# Editing a minibinder against a Campylobacter HNH endonuclease

The target is an HNH endonuclease family protein from Campylobacter, possibly a single domain of it.

Target sequence: MNESFPAKQNIPSFENFLEVSRIFDSRKTKYILFLYAYVYDDFKQVIDSGSLEVEHILPKQWQNANFNEWDEQSHFEYLENIGNKILLPKKSNIKCIDNFFAKKQIEYSNSNNANLKEVLDLSKRTKNIWTKEDIDNRAQAIYSKMVEFLQG

Starting binder sequence: MLSPSLRAALRKGARISSSGGGSGSISADQFELIINSEPTKERRKKFREKQRKAESPEELRDAFKEFLEEFAEVFIEVEEFLEELAE

Folding the sequences together gives this model.
Amino acid sequence: MNESFPAKQNIPSFENFLEVSRIFDSRKTKYILFLYAYVYDDFKQVIDSGSLEVEHILPKQWQNANFNEWDEQSHFEYLENIGNKILLPKKSNIKCIDNFFAKKQIEYSNSNNANLKEVLDLSKRTKNIWTKEDIDNRAQAIYSKMVEFLQG
Amino acid sequence: MLSPSLRAALRKGARISSSGGGSGSISADQFELIINSEPTKERRKKFREKQRKAESPEELRDAFKEFLEEFAEVFIEVEEFLEELAE
Repeated sequence: MNESFPAKQNIPSFENFLEVSRIFDSRKTKYILFLYAYVYDDFKQVIDSGSLEVEHILPKQWQNANFNEWDEQSHFEYLENIGNKILLPKKSNIKCIDNFFAKKQIEYSNSNNANLKEVLDLSKRTKNIWTKEDIDNRAQAIYSKMVEFLQG
Repeated sequence: MLSPSLRAALRKGARISSSGGGSGSISADQFELIINSEPTKERRKKFREKQRKAESPEELRDAFKEFLEEFAEVFIEVEEFLEELAE
């Protein structure tokens, strides 16, 4: 392990990003996710911010997690990870509510989400479970784009 | 406080894309104006200076947190301005 203070690279760590993003309120989280949604599809249009809600991909009640051995403790640790959050139109968010991922994929494919490339990509993935690795990978992708944005 | 030039650009964009846009909501076009605006560029420069001068992981984390919070605040100020226009 060659971990050092980032004087050489001088880049905030992924762990710092997770720590910081976890304490943001929902409005700040919304705009970070809005930036990510925008850059995800290379600045192609996203719908107006007023119609979007923060969707928890892993359902809020741990008993509704998609059977991939989520327990109460691990669910608690991951539920509010930014990698578990995505912007979704209010109508779709309401319909998703606490459904497990495979059922959410059906609603993610709704034509109302056509301008949200991230949501459409989730709807099309053949892996019909949402796991800790998926959350970690998404959080890393968001982090990478935030760092790119900061450095211009 | 939003610059006069950014306010003018946001006002023009609101007239062009006002149909269907909710009061105070930010369209994709307005989002692009915000991320290229002087306040956003200034906050990015501020972060880069703190990043360059950071002497500990904690200082770097705090600069990162400050930037992300201030970035989000620009959007809040824009929403308030757009809401005023919709009155």

All structures and binding effects here are computed, and only experiments could confirm them.

## Step 1: D29N/F64Y

Binder Asp29, in helix 2, has no lasting contact with the target. Phe64, in helix 4, rests against target Pro12, Phe17 and Leu150.

Predicted binding is much weaker, so the starting design stays. The variant cannot be placed reliably, leaving its contacts unknown. Tyrosine may push a polar hydroxyl into a hydrophobic site, although the two edits cannot be separated.

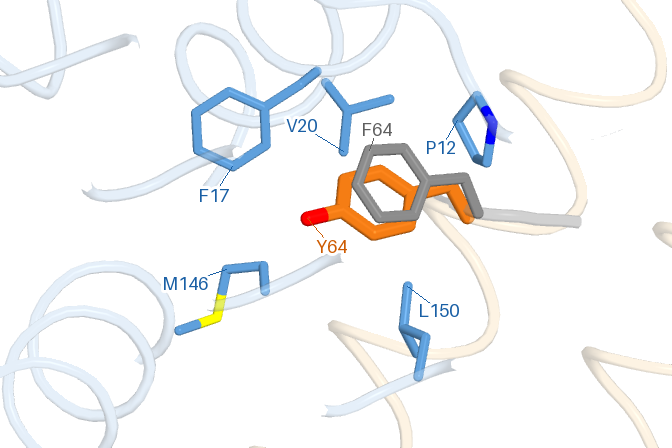
F64Y near target Pro12, Phe17 and Leu150, with the old side chain in gray, the new one in orange and target residues in blue. Dashes in these pictures mark polar contacts in a single prediction; the text counts only contacts that most of the models share.

## Step 2: F64L

The same binder phenylalanine, lying against target Pro12, Phe17 and Leu150, becomes leucine.

Predicted binding is improved, and this becomes the best design so far. Leu64 keeps Pro12 and Phe17 but no longer reaches Leu150. Binder Pro57 gains a backbone hydrogen bond to target Asn16, while binder Thr40 and Leu68 lose touch with target Phe149 and Phe17, respectively. A smaller, still hydrophobic side chain may let helix 4 settle more comfortably.

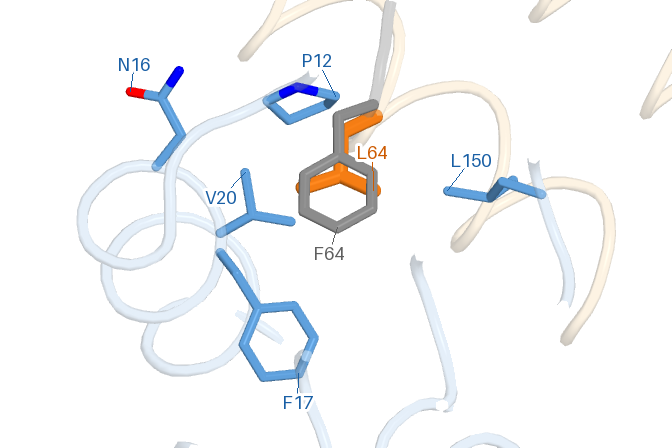
F64L with target Pro12, Asn16, Phe17, Val20 and Leu150.

## Step 3: E69D/E79Y

Both positions lie in binder helix 4. Glu69 touches target Phe24, and Glu79 leans on target Tyr31 and hydrogen-bonds to it.

The variant is expected to be a far weaker binder and is dropped. Asp69 trades Phe24 for a salt bridge with target Lys28, while Tyr79 only grazes target Ser49 and Gly50. Binder Ile26 also loses Tyr31, and binder Arg44 loses its hydrogen bond to the target's Phe149 backbone. Weakened contact around Tyr31 is a plausible cause, but either edit could contribute.

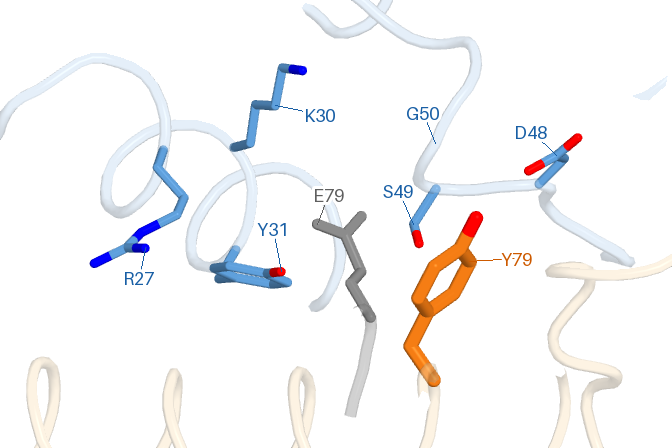
E79Y with target Arg27, Tyr31, Ser49 and Gly50.

## Step 4: I26F/L60F

Binder Ile26 sits in a loop, touching target Tyr31 and hydrogen-bonding through its backbone to target Ser49. Leu60, in helix 4, lies against target Asn10, Ile11 and Pro12.

Predicted binding is sharply reduced, and neither edit is kept. No trustworthy arrangement of the complex emerges. One or both aromatic rings may be too bulky for sites that accommodate branched aliphatic side chains.

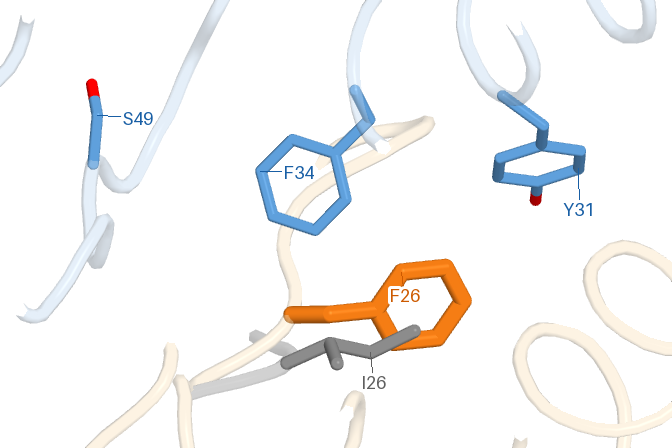
I26F with target Tyr31, Phe34 and Ser49.

## Step 5: F71L

Binder Phe71, in helix 4, contacts the hydrophobic target residues Leu35 and Phe149.

Predicted binding is weaker, so phenylalanine stays. Leu71 only brushes those same residues. The shorter side chain probably cannot fill the space between them, so the swap that helps at position 64 does not transfer here.

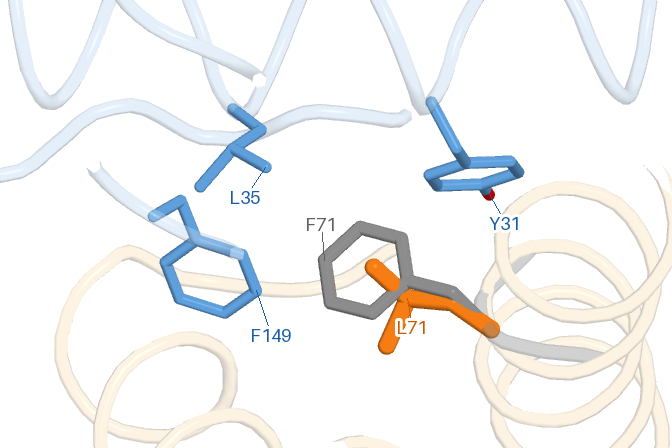
F71L with target Tyr31, Leu35 and Phe149.

## Step 6: I26L

Binder Ile26, with its side chain on target Tyr31 and its backbone bonded to target Ser49, changes to its isomer leucine.

Predicted binding is essentially unchanged, and the best design so far keeps isoleucine. Leu26 loses the Tyr31 contact but preserves the hydrogen bonds to Ser49. This suggests that the loop's backbone matters more than the exact branching of its side chain.

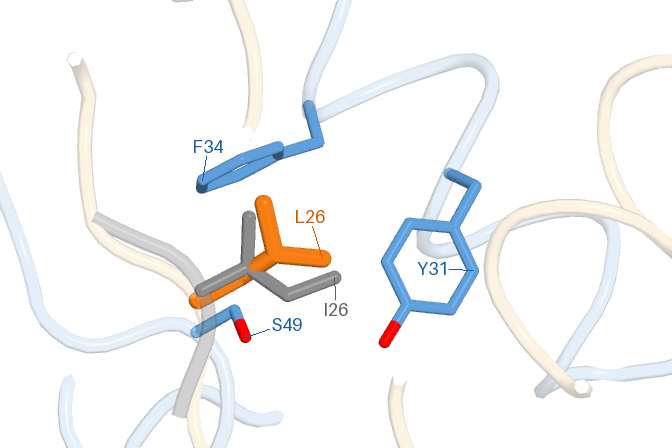
I26L with target Tyr31, Phe34 and Ser49.

## Step 7: I35Y/R44G

Binder Ile35, in helix 2, and Arg44, in helix 3, both touch target Phe149. The arginine also donates a hydrogen bond to that residue's backbone.

This variant is expected to be a weaker binder and is set aside. Tyr35 reaches target Leu35 and Phe43 as well as Phe149, but Gly44 makes no persistent contact. Losing the arginine, and putting flexible glycine in a helix, may outweigh the wider contact, though tyrosine could itself be a poor fit.

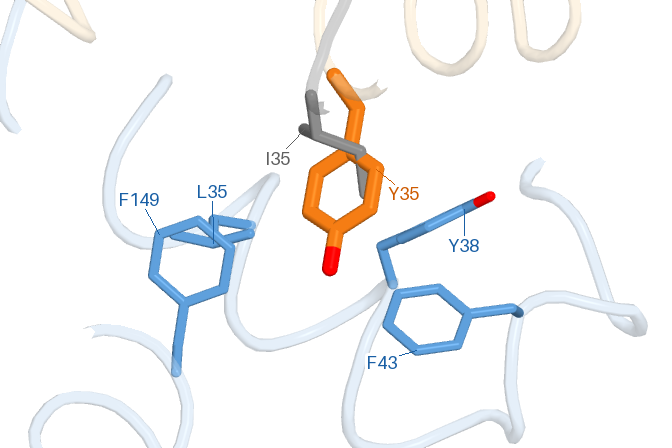
I35Y with target Leu35, Tyr38, Phe43 and Phe149.

## Step 8: R48Q/A72L

Binder Arg48, in helix 3, hydrogen-bonds to the backbone of target Leu150 and lies against Gln151. Ala72, in helix 4, touches only target Lys28.

Predicted binding is stronger, and both edits enter the best design so far. Gln48 hydrogen-bonds to the backbones of Leu150 and Gln151. Leu72 nestles among target Phe24, Lys28, Tyr31 and Ile32, apparently filling a largely hydrophobic hollow that alanine leaves open. Nearby, binder Leu64 and Leu68 gain target Val20 and Met146, respectively, while Phe71 loses target Leu35. Both edits look helpful, but their shares are unknown.

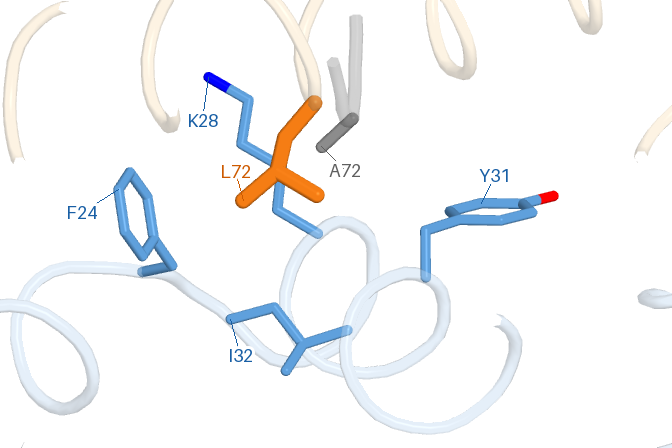
A72L with target Phe24, Lys28, Tyr31 and Ile32.

## Step 9: A28V

Binder Ala28, in helix 2, touches target Phe43 and forms a backbone-to-backbone hydrogen bond with target Ile47.

Predicted binding is greatly reduced, and alanine is retained. The binder shifts on the target, leaving Val28 without a stable contact. Distant hydrogen bonds disappear too, including those from binder Arg44 to target Phe149 and binder Ala54 to target Asn10. Valine's branched side chain probably cannot fit where the backbones approach so closely.

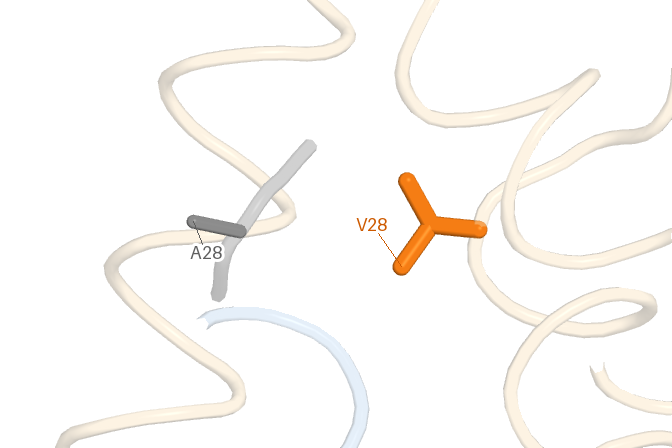
A28V, with the earlier binder overlaid on the variant's pose and no target residues drawn.

## Step 10: P57D

Binder Pro57, in helix 4, hydrogen-bonds through its backbone to target Asn16.

Predicted binding stays about level, so the edit is not carried forward. Asp57 keeps the backbone bond and adds a side-chain bond to Asn16. The addition may bring little because polar groups can bond to water just as readily.

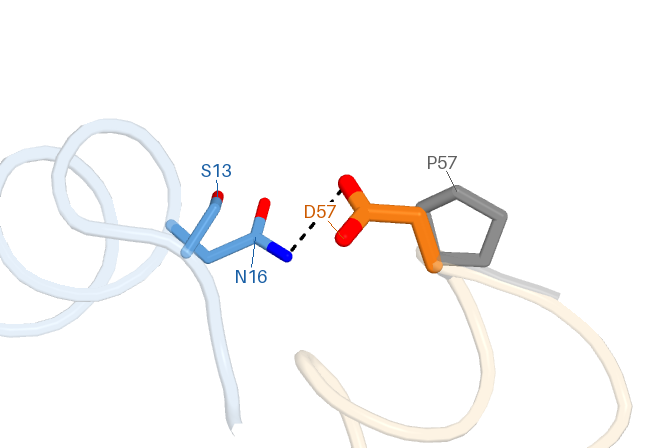
P57D with target Ser13 and Asn16.

## Step 11: F75L

Binder Phe75, in helix 4, rests against the ring of target Tyr31.

With leucine, the design is expected to be a weaker binder, and Phe75 stays. Leu75 still touches Tyr31. Binder Glu73 loses its salt bridge with target Lys28, while binder Glu80 gains one with target Arg27. These contacts do not clearly explain the decline, though an aromatic ring may cover Tyr31 better.

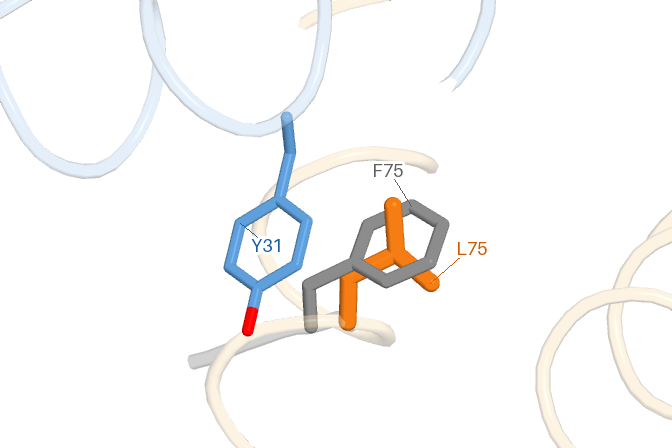
F75L with target Tyr31.

## Step 12: A28V/R44I

Binder Ala28 contacts target Phe43 and the Ile47 backbone. Binder Arg44 lies along target Phe149 and Leu150, hydrogen-bonding to the Phe149 backbone.

Predicted binding is far weaker, and the pair is discarded. The modelled complex is too uncertain to assign contacts. Isoleucine cannot supply arginine's side-chain hydrogen bond, but A28V is already very costly alone, so this says little about position 44.

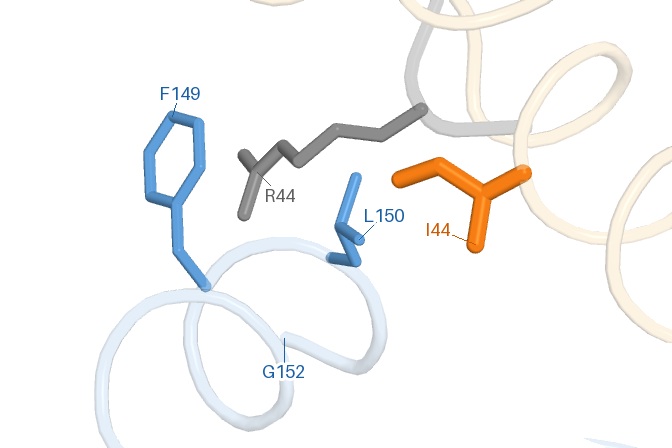
R44I, with the variant overlaid on the earlier design's pose, near target Phe149, Leu150 and Gly152.

## Step 13: D29S/E32K

In binder helix 2, Asp29 has no regular target partner, while Glu32 lies against target Tyr38 and hydrogen-bonds to it.

Predicted binding hardly moves, and the best design so far stands. Ser29 remains unengaged, and Lys32 leaves Tyr38 for target Phe43. Tolerance of this charge reversal suggests that the glutamate's hydrogen bond is dispensable.

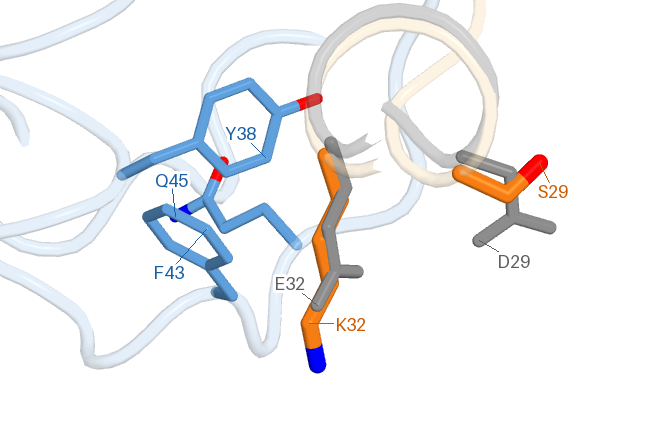
E32K and D29S with target Tyr38, Phe43 and Gln45.

## Step 14: F31I

Binder Phe31, in helix 2, sits among target Tyr31, Phe34, Leu35 and Tyr38.

Predicted binding is reduced, so the edit is not adopted. Ile31 keeps the other partners but loses target Tyr31. Binder Gln48 also loses its bond to the target's Gln151 backbone, although binder Leu64 and Phe75 gain target Met146 and Leu35, respectively. The broad phenyl ring probably fills this aromatic-rich site better.

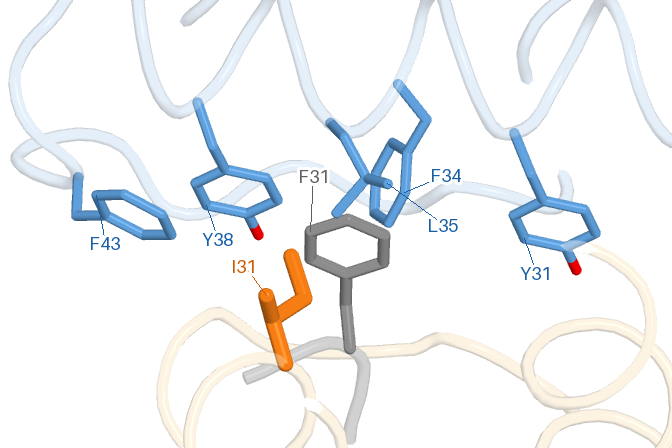
F31I with target Tyr31, Phe34, Leu35 and Tyr38.

## Step 15: D29E/P57D

Binder Asp29 makes no consistent target contact, and binder Pro57 offers its backbone to target Asn16.

Predicted binding is about the same, and neither edit is taken up. Glu29 finds no lasting partner, while Asp57 bonds to Asn16 through its side chain instead of its backbone. With both serine and glutamate tolerated at position 29, F64Y looks the likelier cause of the loss in step 1.

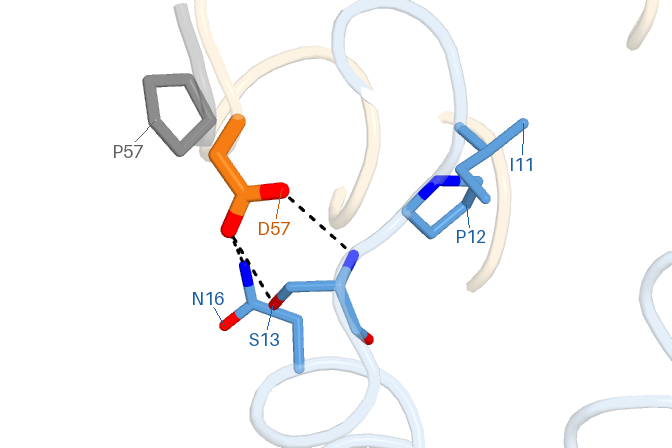
P57D with target Ile11, Pro12, Ser13 and Asn16.

## Step 16: E32F

Binder Glu32, which touches and hydrogen-bonds to target Tyr38, becomes phenylalanine.

Predicted binding is effectively unchanged, so glutamate remains. Phe32 gives up the hydrogen bond but contacts both Tyr38 and target Phe43, and binder Arg44 picks up target Gly152. The added hydrophobic contact may simply offset the lost bond, or this position may contribute little with any of the side chains tried.

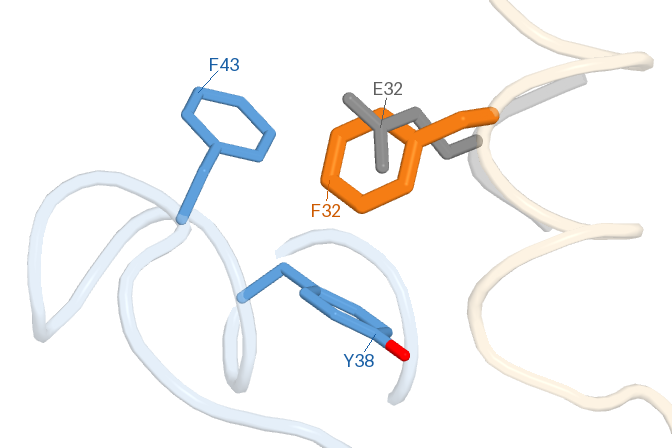
E32F with target Tyr38 and Phe43.

## The best design and what the target wants

The best design overall comes from step 8 and carries R48Q/F64L/A72L. Its interface is modelled with confidence, and its predicted binding is much stronger than that of the starting design.

Final binder sequence: MLSPSLRAALRKGARISSSGGGSGSISADQFELIINSEPTKERRKKFQEKQRKAESPEELRDALKEFLEEFLEVFIEVEEFLEELAE

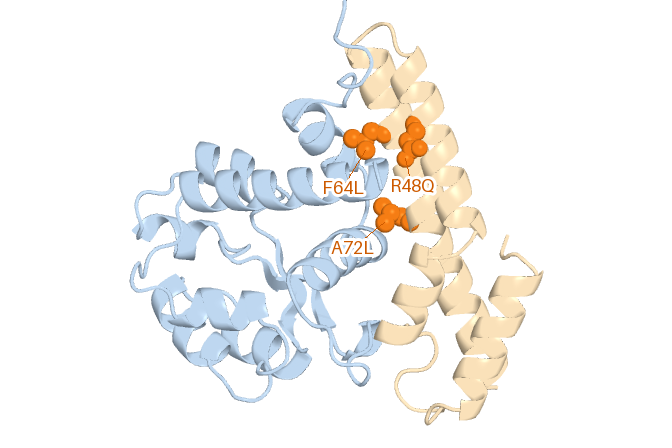
The final complex, with the target in pale blue, the binder in pale orange and side chains that differ from the start as orange spheres.

The predictions favor a hydrophobic binding face with each side chain sized to its site. Binder Phe31 suits the patch around target Tyr31, Phe34, Leu35 and Tyr38, while binder Phe71 meets target Phe149 and binder Phe75 covers target Tyr31. Smaller aliphatic replacements weaken predicted binding at each. Position 64 instead prefers leucine, against target Pro12, Phe17 and Val20. Leucine also appears to suit position 72, beside target Phe24 and Ile32, though it arrives together with Gln48.

Around this core, the predictions favor alanine at binder position 28, where the backbone meets target Ile47, and isoleucine or leucine at 26, where it meets target Ser49. Binder Arg44 and Gln48 bond to the target's C-terminal backbone, and binder Glu79 engages target Arg27 and Tyr31. These look worth keeping, although none is tested alone. Binder positions 29, 32 and 57 tolerate varied side chains without a predicted gain.

The clearest edit to avoid is valine at binder position 28. Tyrosine at 35, 64 or 79, phenylalanine at 26 or 60, aspartate at 69, and glycine or isoleucine at 44 also occur in variants predicted to bind more weakly, but always alongside another edit, so those warnings are less certain.